The target is an HxlR family transcriptional regulator from Chryseobacterium soli: METAENKLLPTTSECNHALKNVLDAMYVLNGRWKLALILCLVQSSKRFNEIQKEMTGISPKVLSNELKDLELNFFVERKVFPTTPVTILYQATAYTHTLKNVLSELSAWGEQHRNKIKETM

The starting design is a 64-residue minibinder: SANSEFNREMREFVRSLGRFFGQLYRRRRANGDDDDDDDDENAFRSFRRIERRALRALDELDAQ

Co-folded model of the target and the binder:
């Protein structure tokens, strides 16, 4: 009965901290448009209207807010070039590479979990 | 070569995004809010179109 009690169990504070970390990760991964925007921009840098054309049905207000969120989270950067007129391009950052292992592990676990659920029939 | 490794890494990243986004979409459909269905469908269609184009471009580069 007790062998689990001999192991270090997380405190309530450690559980709350881990939950905050998970919720932060989910902020990017669970967005309606964010992963599509990242995919769009890893291919090439684009102007705002070029991105909007790729995102069927997105309003300019939603697109602007999503791009700001991605900038604040270091996945996208906005580049300003001194052309005439000024050129503003959005592009994915190298930080996006940190998502690869997370996505792979979540997908693999999700498949394992789905198989577990199927076993209960 | 460096180009071949870059193409392999990009393909793996694109496929990882695609598998994960597909799981999100299916879950959103299952939890279904009528007001959000069109936006979810549009985001899914947009994602798949871009994914297909990216993988096709990488396949063409590998064929050179």
């Amino acid at each position: 009965m007790e062998t689990a009690e001999n192991k270090l169990l997380p405190t309530t504070s450690e559980c709350n901290h881990a939950l905050k970390n998970v919720l932060d990760a989910m902020y990017v991964l669970n967005g309606r448009w964010k992963l599509a925007l990242i995919l769009c921009l890893v291919q090439s840098s684009k102007r705002f209207n070029e991105i909007q054309k790729e995102m069927t049905g997105i309003s300019p207000k939603v697109l602007s807010n999503e791009l700001k969120d991605l900038e604040l989270n270091f996945f996208v950067e906005r580049k300003v070039f001194p052309t005439t007129p000024v050129t503003i391009l959005y592009q994915a950052t190298a930080y996006t590479h940190t998502l690869k292992n997370v996505l792979s592990e979540l997908s693999a676990w999700g498949e394992q979990h789905r198989n577990k659920i199927k076993e209960t029939m | 070569s460096a180009n071949s490794e870059f193409n392999r890494e990009m393909r793996e990243f694109v496929r990882s995004l695609g598998r994960f986004f597909g799981q999100l979409y299916r879950r959103r459909r299952a939890n279904g809010d009528d007001d959000d269905d069109d936006d979810d469908e549009n985001a899914f269609r947009s994602f798949r179109r871009i994914e297909r184009r990216a993988l096709r471009a990488l396949d063409e580069l590998d064929a050179q």

The site is a mostly helical surface with a hydrophobic centre, including target Leu35, Leu39, Val42 and Leu103, and a charged rim of Arg32, Glu54 and Lys100. Two binder helices lie across it. All structures and binding outcomes here are computed predictions, and none comes from an experiment.

The first variant swaps binder phenylalanine 47 to tyrosine and arginine 49 to proline, which greatly decreases predicted affinity. In the starting design, Phe47 rests on target Leu35, Ala36 and Leu39, and Arg49 hydrogen-bonds to the backbone of target Glu54. The variant cannot be placed reliably on the target. A hydroxyl in a greasy patch and a proline in a helix are both plausible causes. The starting design remains the current lead.

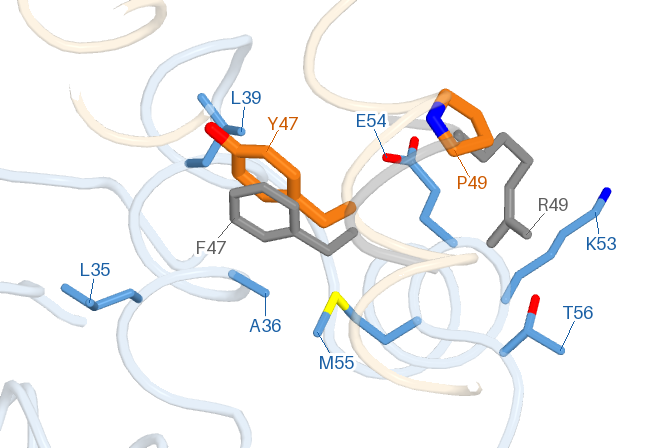
Phenylalanine 47 to tyrosine and arginine 49 to proline near target Leu35, Leu39 and Glu54, with old side chains gray, new ones orange and target residues blue. Dashes in these pictures mark polar contacts in a single prediction; a bond that most other predictions lack is treated as absent in the text.

Swapping arginine 19 to glutamate and arginine 26 to tyrosine is predicted to impair binding severely. Binder Arg19 only grazes target Ser104 and Ser107, while Arg26 sits near the like charge of target Arg114. Removing that repulsion might be expected to help, yet no dependable binding mode emerges. These contacts do not explain the loss.

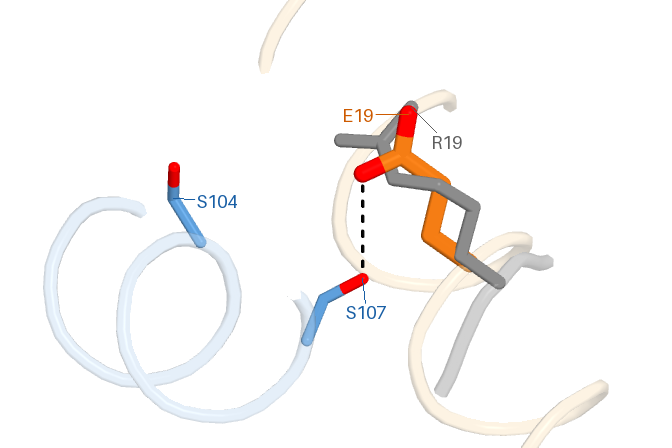
Arginine 19 to glutamate, beside target Ser104 and Ser107.

Following swaps of glutamate 9 to tyrosine and glutamate 12 to glutamine, the binder is expected to bind far less tightly. Both glutamates form salt bridges with target Lys100 in the current lead. The variant's placement is uncertain, but neither replacement is charged, so leaving that lysine without either partner may be the cost.

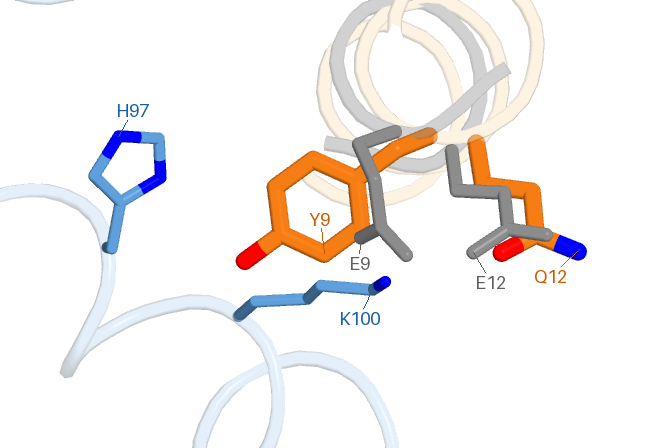
Glutamate 9 to tyrosine and glutamate 12 to glutamine, laid onto the earlier design's pose beside target His97 and Lys100.

On its own, phenylalanine 13 to leucine sharply decreases modelled affinity. The binder's ring lies against target Ile38, Val42, Thr96 and Lys100, and with leucine no convincing complex forms. Leucine is also hydrophobic, so this spot seems to need the ring's size and flat shape.

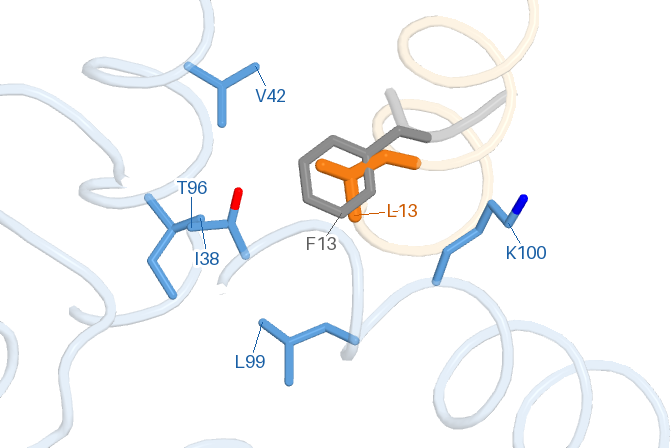
Phenylalanine 13 to leucine, among target Ile38, Val42, Thr96 and Lys100.

Serine 16 to asparagine with phenylalanine 20 to arginine is computed to weaken binding a great deal. Binder Ser16 hydrogen-bonds to target Ser104, and Phe20 nestles among target Leu29, Leu35, Leu103 and Leu106. The variant finds no settled position. Burying a charge among leucines is the likelier problem, though the two swaps are not separated.

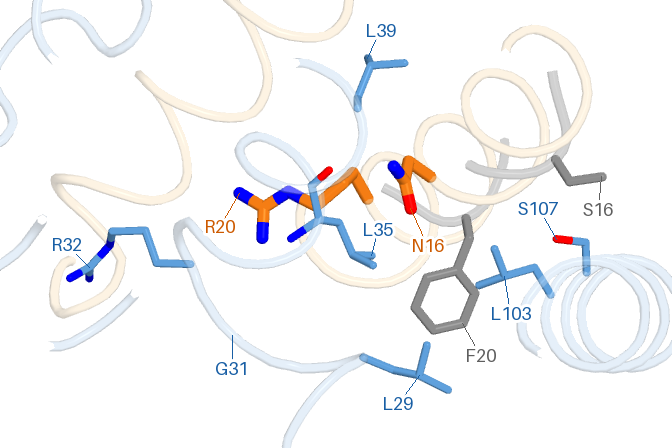
Serine 16 to asparagine and phenylalanine 20 to arginine, laid onto the earlier design's pose near target Leu29, Leu35 and Leu103.

After alanine 43 to glutamine and isoleucine 50 to tyrosine, the binder is predicted to hold the target much less tightly. On the second helix, Ala43 fits against target Arg32 and Trp33, and Ile50 against target Leu39 and Cys40. Both replacements are larger and more polar and may crowd this face, although there is no trustworthy model of their contacts.

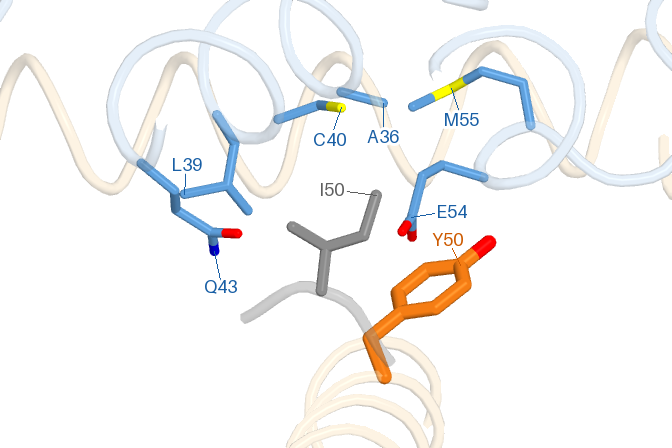
Isoleucine 50 to tyrosine, near target Leu39, Cys40 and Gln43.

Changing phenylalanine 21 to alanine and serine 46 to alanine decreases computed affinity. Binder Phe21 covers target Leu35, and Ser46 hydrogen-bonds to the target backbone at Glu54 and Thr56. How the variant docks is unclear. Alanine offers neither a ring nor a hydroxyl, and either loss could matter.

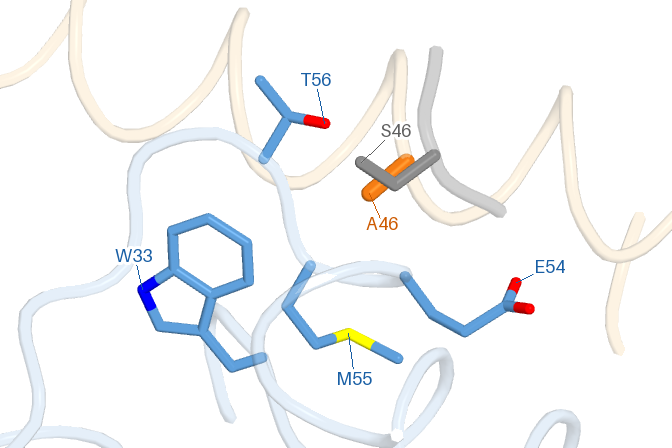
Serine 46 to alanine, beside target Glu54, Met55 and Thr56.

Alanine 2 to serine with leucine 24 to glutamine is predicted to improve binding. Binder position 2 lies in a loop and makes no lasting target contact in either form. Leu24 leans on target Asn30, whereas Gln24 only brushes it. A polar side chain may suit this polar edge, but no new contact accounts for the gain. This variant becomes the current lead.

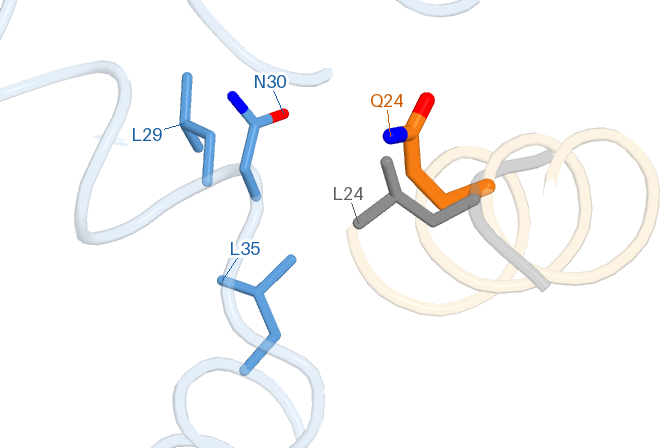
Leucine 24 to glutamine, near target Leu29, Asn30 and Leu35.

Following alanine 54 to methionine, the binder is expected to bind more tightly. Ala54 touches only target Gln43, while Met54 also reaches target Leu39 and Val42. The long, flexible side chain likely extends coverage of the hydrophobic centre. Nearby packing shifts too: binder Arg19 gains target Ser107 and Ser46 gains target Met55, while Phe13 loses target Ile38 and Leu17 loses target Leu35. The swap is carried forward.

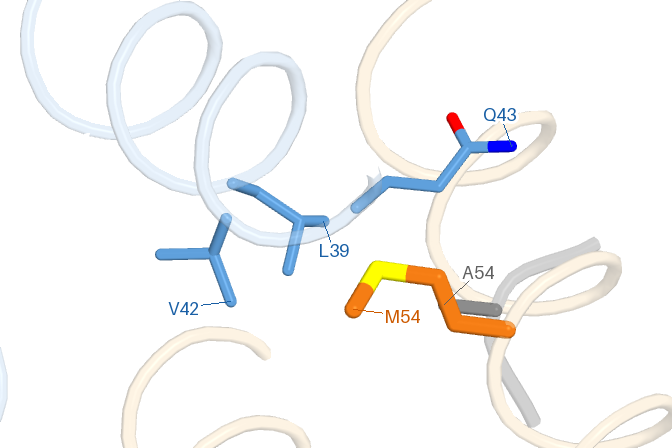
Alanine 54 to methionine, beside target Leu39, Val42 and Gln43.

Together, glutamate 9 to tryptophan and phenylalanine 20 to tryptophan greatly decrease predicted affinity. Binder Trp9 trades the salt bridge to target Lys100 for packing against that lysine and His97. Trp20 keeps the phenylalanine's leucine partners, adds target Met26 and hydrogen-bonds to the backbone of target Leu29. Meanwhile, binder Phe13 loses contact with target His97, and Met54 with target Val42. The lost charge pair, or bulky rings disturbing the fit, may outweigh the added contacts.

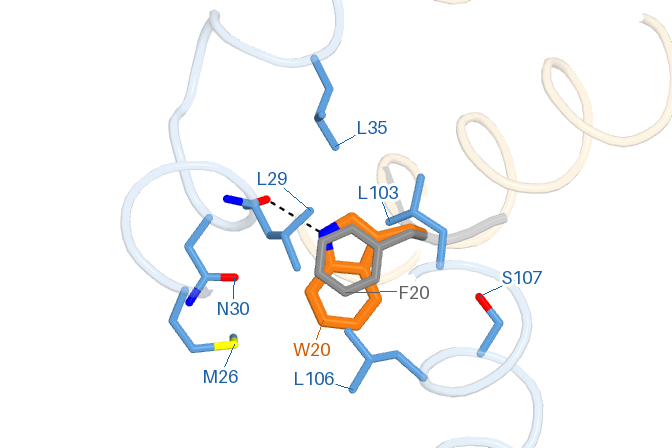
Phenylalanine 20 to tryptophan, among target Met26, Leu29, Leu35, Leu103 and Leu106.

Arginine 19 to alanine with phenylalanine 47 to leucine is expected to impair binding. Binder Ala19 scarcely reaches target Ser107, where the arginine rests, and Leu47 keeps target Ala36 but gives up Leu35 and Leu39. Among other shifts, binder Phe13 loses target Thr96 and His97, and Ser16 loses its hydrogen bond. Thinner hydrophobic cover is a reasonable explanation, though the missing arginine may share the blame.

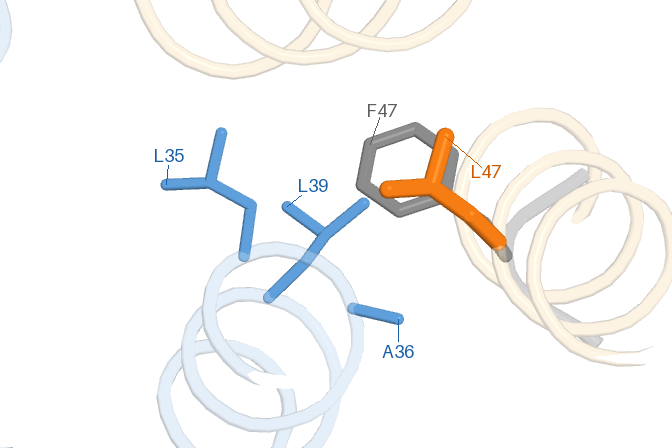
Phenylalanine 47 to leucine, beside target Leu35, Ala36 and Leu39.

With serine 16 to isoleucine and methionine 54 to leucine, the binder is modelled as binding less tightly. Ile16 presses on target Leu103 and Ser104 without the serine's hydrogen bond. Leu54 touches only target Gln43, as alanine does at this position. That supports the idea that methionine's reach matters, although bulk at position 16 could also contribute.

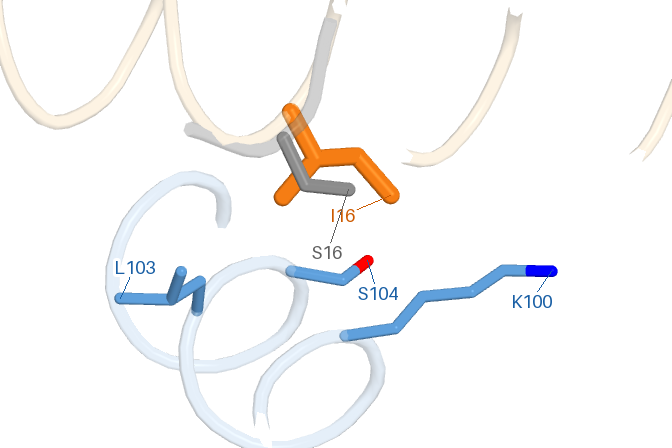
Serine 16 to isoleucine, near target Lys100, Leu103 and Ser104.

Swapping alanine 43 to arginine and arginine 53 to glycine steeply lowers computed affinity. Binder Ala43 lies against target Arg32 and Trp33, while Arg53 hydrogen-bonds to target Gln43 and pairs with target Glu54. The variant has no reliable bound arrangement. Arg43 would bring bulk and positive charge next to the target's arginine, and glycine may loosen the helix as well as removing contacts.

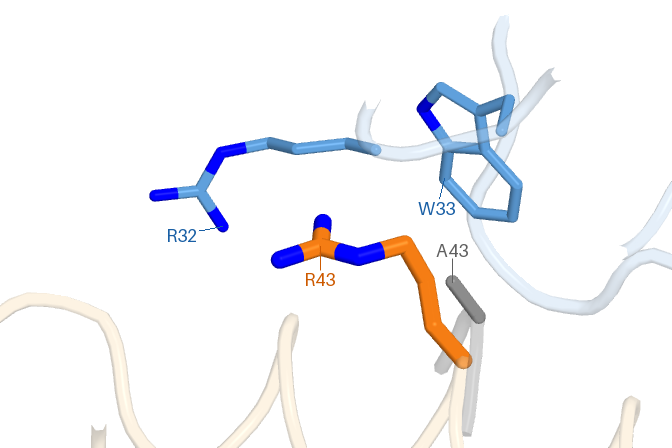
Alanine 43 to arginine, beside target Arg32 and Trp33.

Serine 16 to alanine with arginine 53 to glutamine is predicted to strengthen binding. Binder Ala16 sits against target Lys100, giving up the serine's contact with target Leu103 and hydrogen bond to Ser104. Gln53 keeps the bond to target Gln43 but drops the salt bridge to Glu54. In addition, binder Gln23 gains a hydrogen bond to target Ser107, and Ile50 now packs against target Gln43. Alanine's preference for helices may help seat the binder, but neither swap can be credited alone. Both join the current lead.

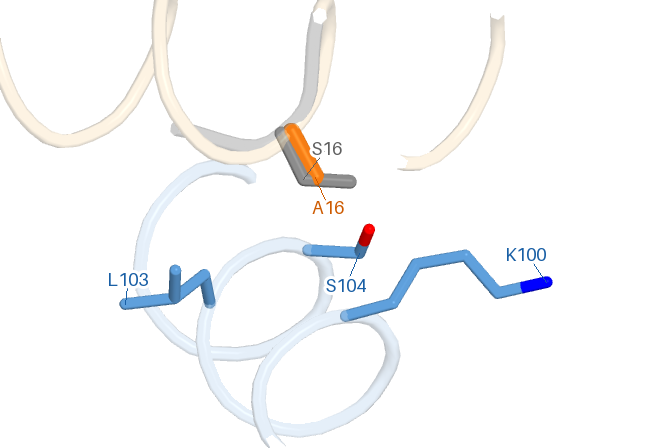
Serine 16 to alanine, near target Lys100, Leu103 and Ser104.

Following glutamate 12 to aspartate and valine 14 to isoleucine, the binder is expected to bind about as tightly as the current lead. The shorter Asp12 loses the salt bridge and only skims target Lys100, while Ile14 meets target Leu39 just as valine does. Either both effects are small or they offset each other. Neither swap is kept.

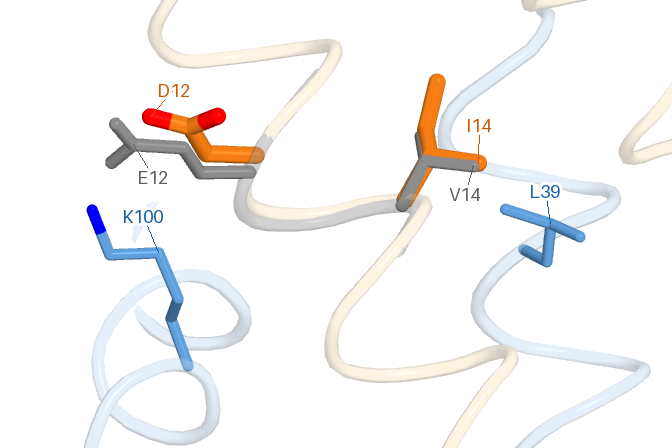
Glutamate 12 to aspartate and valine 14 to isoleucine, with target Leu39 and Lys100.

Phenylalanine 44 to tyrosine leaves predicted affinity essentially unaltered. Neither ring at this position on the binder's second helix contacts the target consistently, which likely explains why the hydroxyl matters so little. The current lead stays as it is.

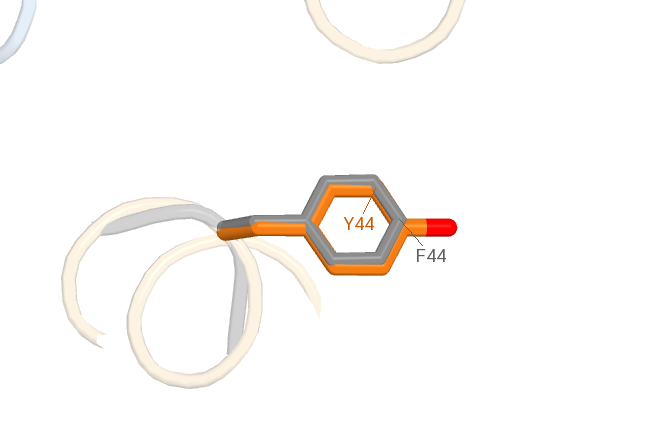
Phenylalanine 44 to tyrosine, with no target residue close enough to be drawn.

The best design overall carries alanine 2 to serine, serine 16 to alanine, leucine 24 to glutamine, arginine 53 to glutamine and alanine 54 to methionine. Its interface is modelled with confidence, and its predicted binding is far better than that of the starting design.

Its sequence is: SSNSEFNREMREFVRALGRFFGQQYRRRRANGDDDDDDDDENAFRSFRRIERQMLRALDELDAQ

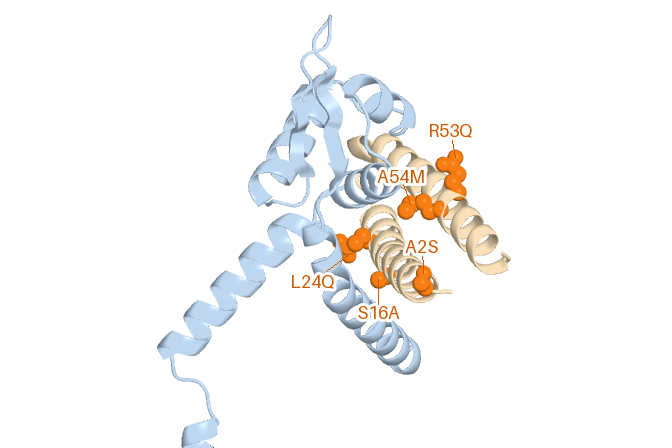
The whole final complex, with the target pale blue, the binder pale orange and side chains that differ from the start as orange spheres.

Against this target, the predictions favor a close hydrophobic fit from both binder helices: phenylalanines at 13, 20, 21 and 47, aliphatic residues at 14, 17 and 50, and a methionine at 54 long enough to reach target Leu39 and Val42. Of these, only Phe13 and Met54 are supported by single swaps; the rest are inferred from paired swaps or contacts. Alanine is favored at binder positions 16 and 43, and glutamine at 24 and 53. Around the rim, the best model pairs binder Glu12 with target Lys100, Asp36 and Asp40 with target Arg32, Arg19 with target Glu111, and Arg49 with target Glu54, while Ser46 bonds to the target backbone.

The predictions disfavor shrinking binder Phe13. With the caution due to paired swaps, they also argue against resizing the other interface rings or making them polar, adding bulk at 16 or 43, removing both acids near target Lys100, and putting proline or glycine into the second helix.